The target is the non-heme iron oxygenase ferredoxin subunit from a Euryarchaeota archaeon.

Target sequence: MGDSGVRRSVRVDAGPESDVPEGTATCATLGQRAVALFKVGGKVYCLDNRCTHLGGPLCEGDLDDHVVQCPLHGSRFDVRTGQVVGPPARTPVRSYPAGVDGGRVWVDLP

Starting minibinder: QKEKKKEKYLRLHKKYAKEQVDEYEKYFKSKEFNEEDFEYDKKLYEYYKEVKENGSYAGFEEIFKLLQ

Folding the sequences together gives this model.
């Protein structure tokens, strides 16, 4: 078995690509995980929905290029990596591999 | 555009006010409390507390500018 000593991921369907318009943030729940989906330049990215500062729904945030801004406290994150690019947040948001195949969004969960 | 963005923020601020007050009150007592952010966090806490307790958006314009 190739799964011993290797961390597994599970690829899940996150719905139609049309539900994630270009230049937007979109809310999704994948199993029990609340996530935010983003589309920039035709590519889809996925972060945990909860801002690392003191909460806040990144899926309701404003997206400017690859930067989402939390609507509650103004923290800014790079949607490609989850890295902080503006305060008050100081720690990254968890990112998940994501993409599009056959008009559907896929996300890899741990 | 700007008016629609403000309407969105007001809706979200009302929706999340109670949770934000609870989060801040835990945070201010926690080991994770960061004094460098205190004046910023105090403004947001007092704003969300006003929204939660009185249903009032007093100070919204200042908060909106901070979030831009």
């Amino acid at each position: 078995m190739g799964d011993s000593g290797v961390r597994r991921s599970v690829r899940v369907d996150a719905g139609p690509e049309s539900d994630v318009p270009e230049g937007t943030a979109t809310c999704a729940t994948l199993g029990q995980r609340a996530v935010a989906l983003f589309k920039v330049g035709g590519k889809v990215y996925c972060l945990d929905n909860r801002c690392t500062h003191l909460g806040g729904p990144l899926c309701e945030g404003d997206l400017d290029d690859h930067v989402v801004q939390c609507p509650l406290h103004g923290s800014r994150f790079d949607v490609r990596t989850g890295q902080v690019v503006g305060p008050p947040a100081r720690t990254p948001v968890r990112s998940y591999p994501a993409g599009v195949d056959g008009g559907r969004v896929w996300v890899d969960l741990p | 555009q700007k008016e629609k963005k403000k309407e969105k923020y007001l809706r979200l601020h009302k929706k999340y006010a109670k949770e934000q007050v609870d989060e801040y009150e835990k945070y201010f007592k926690s080991k994770e409390f960061n004094e460098e952010d205190f004046e910023y966090d105090k403004k947001l806490y007092e704003y969300y507390k006003e929204v939660k307790e009185n249903g009032s958006y007093a100070g919204f314009e200042e908060i909106f500018k901070l979030l831009q």

All structures and outcomes here are computed predictions, and real binding may differ.

What's the binding verdict on the binder substitutions K5T, H13N and Y40R?

Result: Unfavorable, with much weaker predicted binding. In the starting binder, K5 forms a salt bridge with target D62, while H13 and Y40 hydrogen-bond to the target backbone at P71 and H73. The variant cannot be placed reliably, so no single loss can be blamed. The starting design remains the parent sequence.

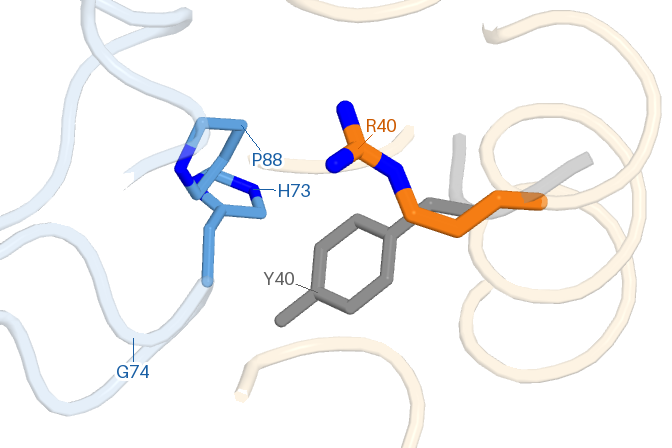
Y40R overlaid on the earlier pose, with the old side chain gray, the new one orange, and target H73, G74 and P88 blue. Throughout, dashed lines are the polar contacts of just the one model drawn; the text goes by what most predictions agree on, which may be fewer bonds.

Is Q20M with Q68A affinity-enhancing, affinity-reducing or affinity-neutral?

Result: Predicted to be affinity-reducing. On the binder's first helix, Q20 hydrogen-bonds to target H73 and the backbone of target L54. Methionine still touches target L72 but makes neither bond, a plausible cost. The binder's last residue also loses its faint contact with target Q69.

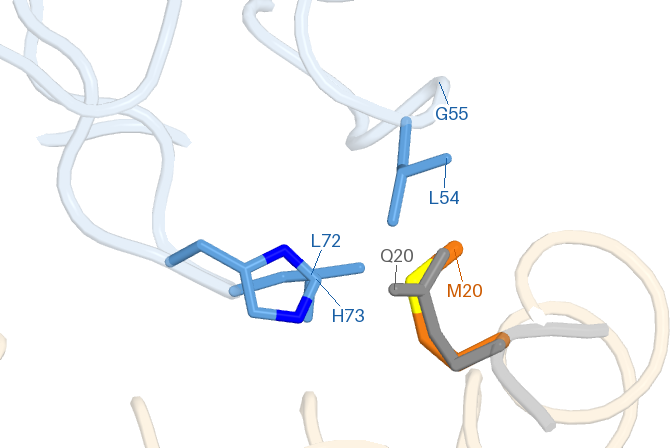
Q20M beside target L54, L72 and H73.

Which direction does binding move with K8R and N34A?

Result: Upward, in the prediction. Arginine keeps lysine's salt bridge to target D62 and its hydrogen bond to the backbone of target E60. Binder loop position 34 only grazes target R90 either way, though binder E36 now rests against that residue. These similar contacts leave the gain largely unexplained. Both substitutions enter the parent sequence.

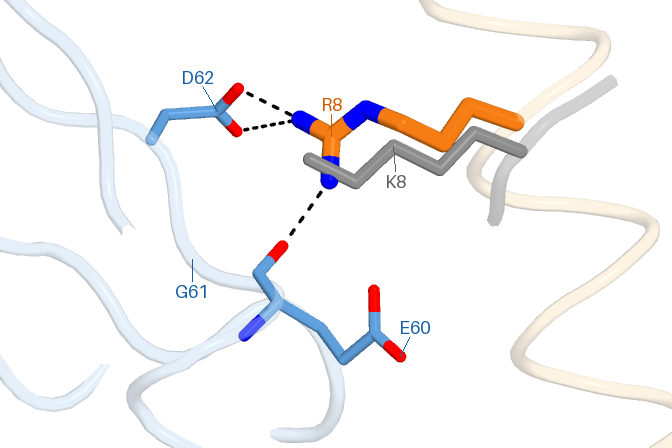
K8R beside target E60, G61 and D62.

True or false: R8K, Q20M and E23Y together weaken the binder?

Result: True, predicted binding is far weaker. The set undoes the arginine substitution, removes Q20's polar amide and takes away the charge that pairs with target R50. No dependable pose emerges to show which matters most.

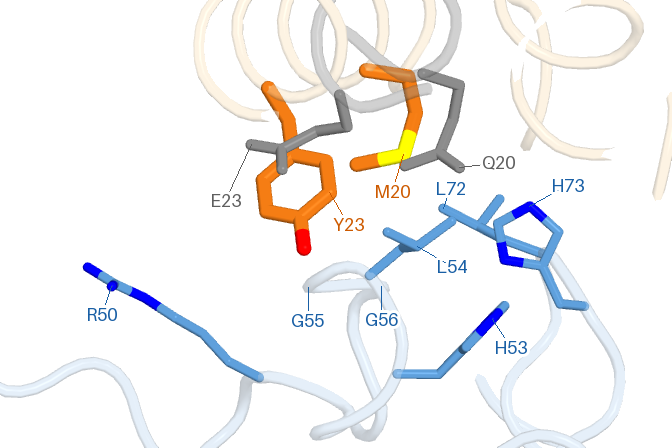
Q20M and E23Y near target R50, L54, L72 and H73.

R8Y plus L44H: good idea or bad idea for binding?

Result: Bad idea; modelled binding drops sharply. Tyrosine holds the backbone of target E60 but cannot form a salt bridge with target D62. On the binder's second helix, H44 still meets target H73, though with a more polar side chain. Either could hurt, as could the lost bond from binder H13 to target P71.

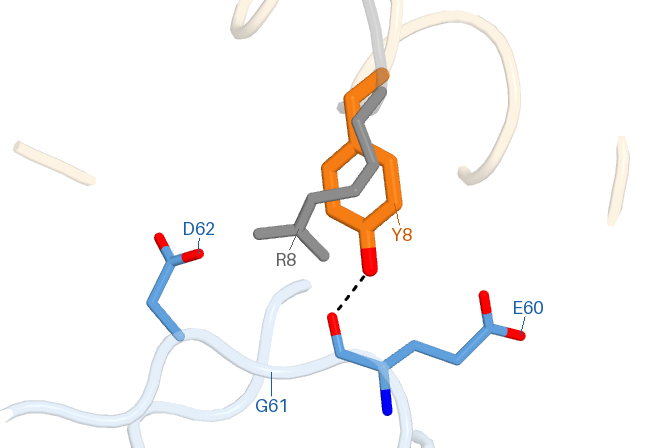
R8Y beside target E60 and D62.

What's the verdict on Q20M with E36V?

Result: Unfavorable, with weaker binding expected. Methionine lies against target L72 and H73 but again forfeits glutamine's hydrogen bonds. Valine gives up the second helix's E36 salt bridge to target R90. The added nonpolar contact apparently fails to cover these losses.

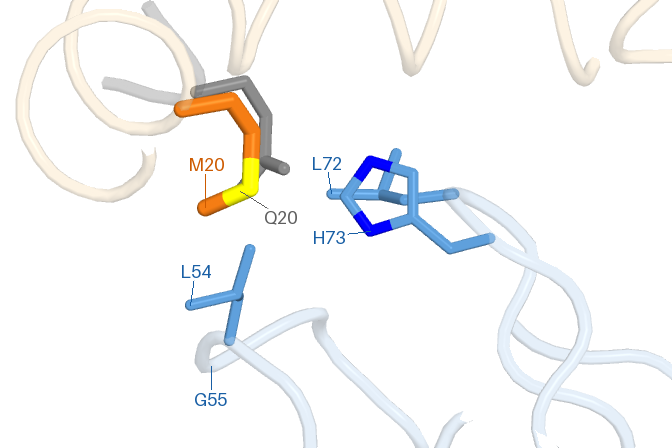
Q20M among target L54, G55, L72 and H73.

How would you categorise R8Y with L12H?

Result: Strongly affinity-reducing, as modelled. Binder Y8 bonds to the target backbone at E60 and D62, and binder H12 adds a bond to target E60. Yet position 8 loses its salt bridge, and binder Y9 lets go of target D62. New hydrogen bonds may be poor compensation for giving up a charge pair and a hydrophobic leucine.

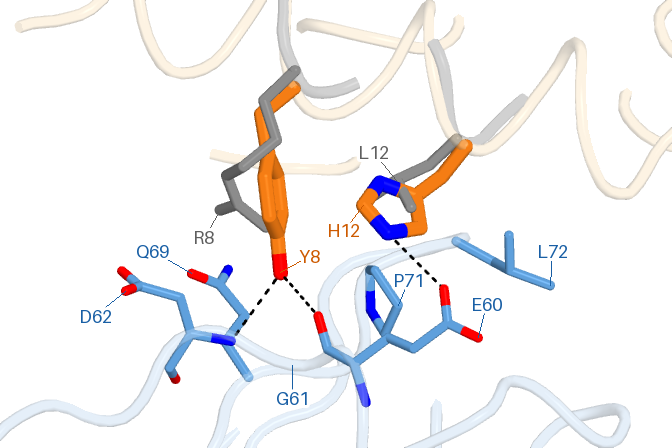
R8Y and L12H near target E60, D62 and P71, with the old binder overlaid on the new pose.

Which way does binding go with H13N, E19D and E23K?

Result: Steeply downward, by prediction, and with no trustworthy pose. The shorter asparagine may miss the backbone of target P71, while K23 puts a positive charge where glutamate paired with target R50. Binder E19 only brushes the target to begin with.

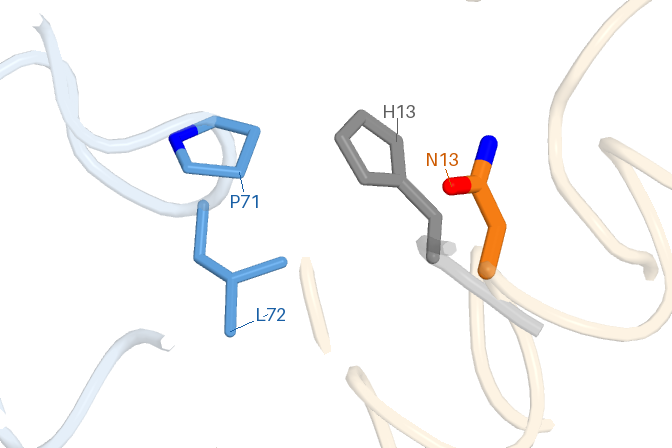
H13N overlaid on the earlier pose, beside target P71 and L72.

True or false: R8Q with Y16F makes a weaker binder?

Result: True, and the predicted loss is large. Glutamine lacks the charge that suits target D62, and phenylalanine removes the hydroxyl from a ring that sits against target P57 and L72. The variant's placement is uncertain, so its contacts cannot settle the cause.

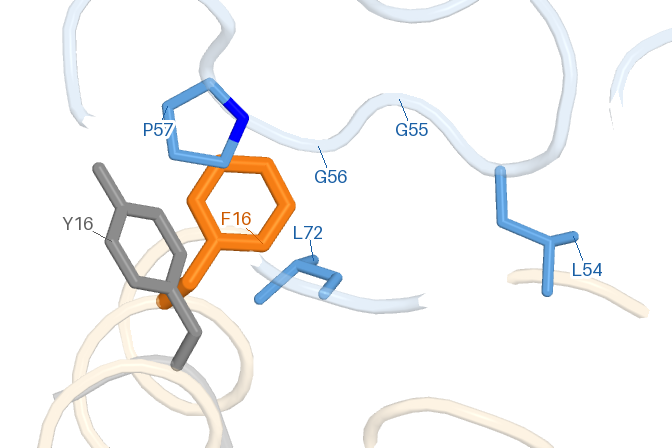
Y16F near target P57 and L72.

How about Y9W and E36D, good idea or bad?

Result: Neither, really. Computed binding holds steady. Tryptophan keeps tyrosine's contacts with target D62 and P71 and also reaches target Q69, while the shorter D36 loses hold of target R90. Gain and loss may cancel, and the parent sequence stays as it is.

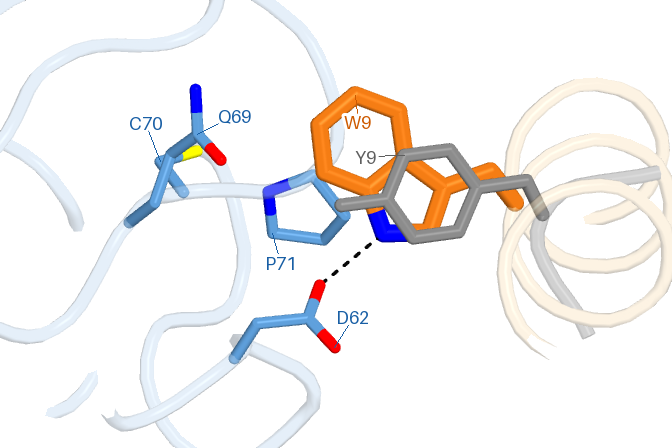
Y9W beside target D62, Q69 and P71.

What's the binding verdict on L12I and L67I?

Result: Favorable, with stronger predicted binding. I12 still nestles against target E60 and P71. On the third helix, I67 keeps its backbone bond to target Q69 and its contact with target H73, but leaves target L72. Elsewhere, binder K15 and Y16 engage target E60, and binder Q68 gains a backbone bond to target R76. The altered branching may help these neighbors settle. Both substitutions carry forward.

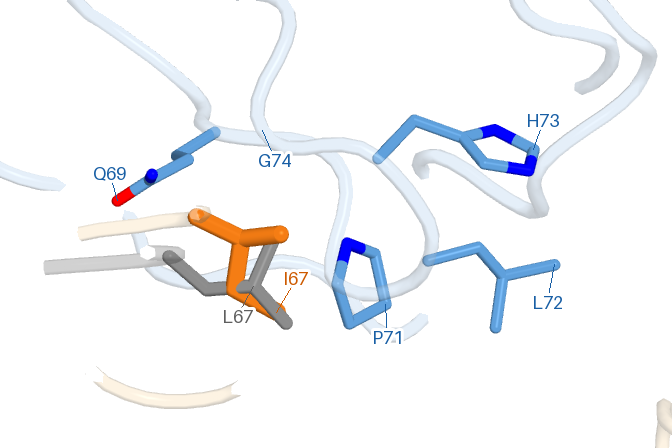
L67I near target Q69, L72 and H73.

Do Y27I, Y48S and Q68E enhance affinity, reduce it or leave it alone?

Result: They greatly reduce predicted affinity. I27 still touches target L54, but the small S48 loses both tyrosine's packing and its backbone hydrogen bond at target L72. Binder E68 also disengages from target Q69 and R76, so the damage may come from several places.

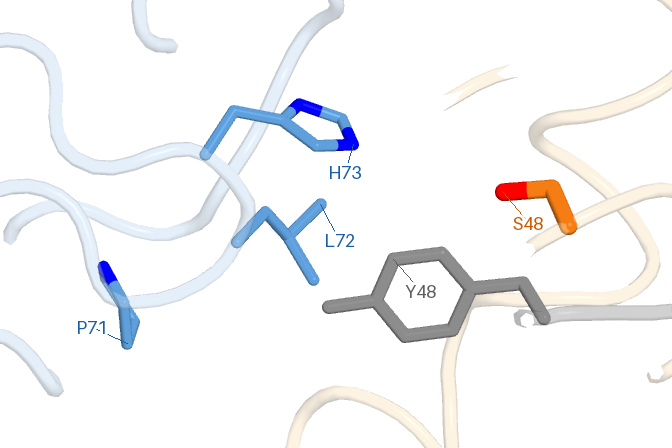
Y48S near target P71, L72 and H73.

Where does binding move with Q20D and K26E?

Result: Downward, according to the model. Aspartate is shorter than glutamine and here loses the contacts with target L54, L72 and H73. Binder position 26 has no lasting contact in either form, making Q20D the likelier cause, though this round does not isolate it.

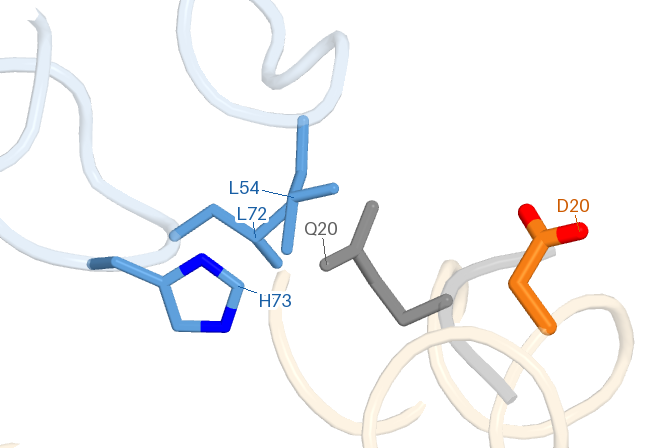
Q20D beside target L54, L72 and H73.

True or false: E7K and Q68N weaken binding?

Result: True, binding is expected to weaken. Binder position 7 stays off the interface. N68 hydrogen-bonds to target Q69 but loses the backbone bond to target R76, which may loosen the binder's tail.

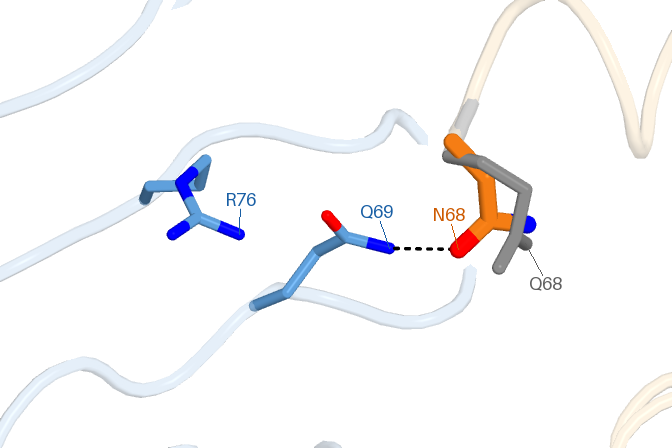
Q68N beside target Q69 and R76.

R8K, E23Y and I67L: good idea or bad?

Result: Bad idea; predicted binding falls a long way. K8 and L67 restore earlier residues and keep the main contacts at those positions. Y23 touches target L54 and G55 but trades the salt bridge with target R50 for a hydrogen bond. That trade may contribute, although binder E19 picks up a bridge to the same arginine. Binder Q68 also loses its bond to target R76.

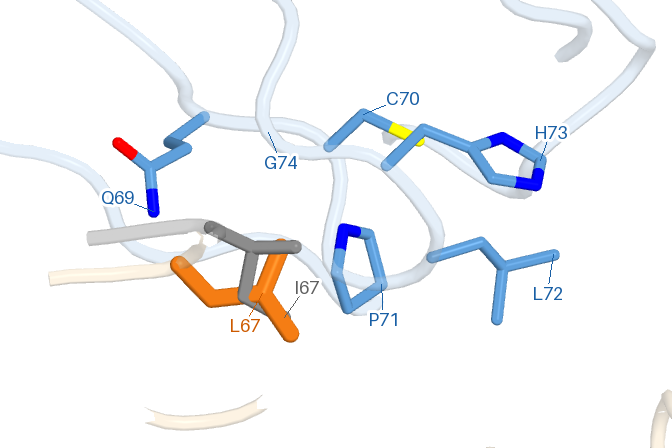
I67L near target Q69, P71 and H73.

What's the verdict on E7K, Q20D and Y48F?

Result: Favorable, with stronger modelled binding. This time D20 sits against target L72 and H73 and hydrogen-bonds to the histidine. F48 loses the hydroxyl's bond but keeps a ring against target L72, and K7 remains clear of the target. E7K and Q20D each appeared in a losing round, so Y48F or the combination may be responsible, but none is tested alone. All three join the parent sequence.

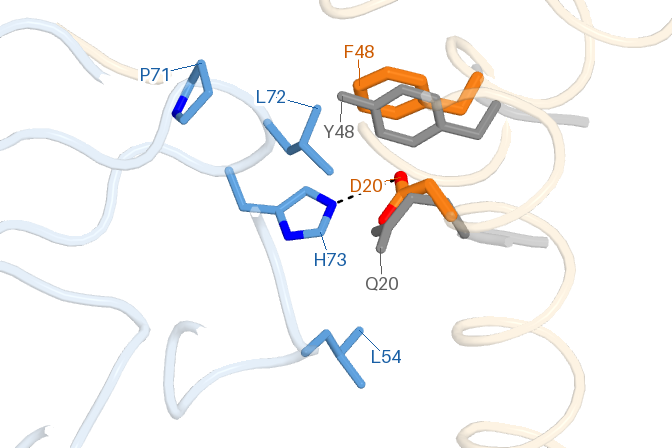
Q20D and Y48F around target L54, L72 and H73.

Which category fits Y24L with Y40H?

Result: Affinity-reducing, by a large predicted margin. L24 still contacts target L54 and H73, and H40 still contacts target P88, but tyrosine's hydrogen bond to the backbone of target H73 is gone. That loss, along with the smaller side chains, may explain the drop. Neither substitution is kept.

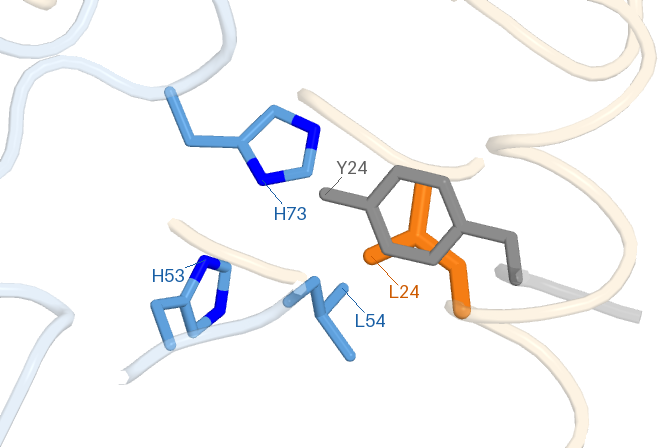
Y24L beside target H53, L54 and H73.

The best design overall carries E7K, K8R, L12I, Q20D, N34A, Y48F and L67I, and is predicted to bind far better than the start.

Final sequence: QKEKKKKRYLRIHKKYAKEDVDEYEKYFKSKEFAEEDFEYDKKLYEYFKEVKENGSYAGFEEIFKLIQ

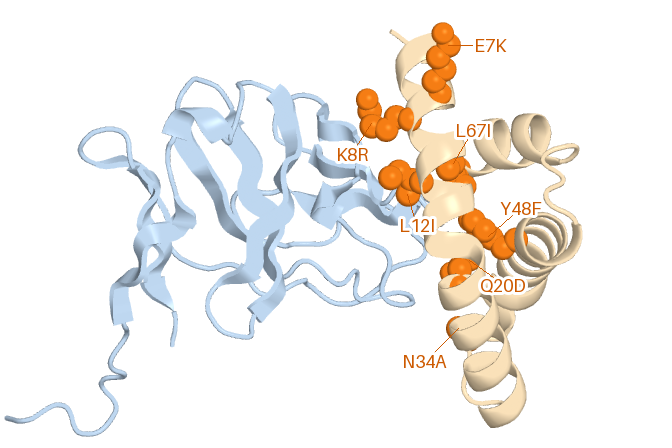
The final complex, with the target pale blue, the binder pale orange and side chains that differ from the start as orange spheres.

The predictions favor a binder that covers the target's L54, P57, P71, L72 and H73 with hydrophobic and aromatic side chains. That means isoleucine at binder positions 12 and 67 and rings at 9, 16, 24, 27 and 48, where the hydroxyl at 48 appears dispensable. Binder H13 and Y40 add hydrogen bonds to the target backbone. Position 20 seems to suit a polar residue that reaches target H73, which aspartate does in only one of the two settings tried.

Around that patch, the predictions favor complementary charges: binder K5 and R8 for target D62, binder K15 for target E60, binder E23 for target R50, and binder E36 and D37 for target R90. They disfavor designs with a neutral residue at 8, asparagine at 13, methionine at 20, serine at 48, or a replacement for E23 or Y40. Since every round changes more than one residue, each of these preferences is an inference from combinations.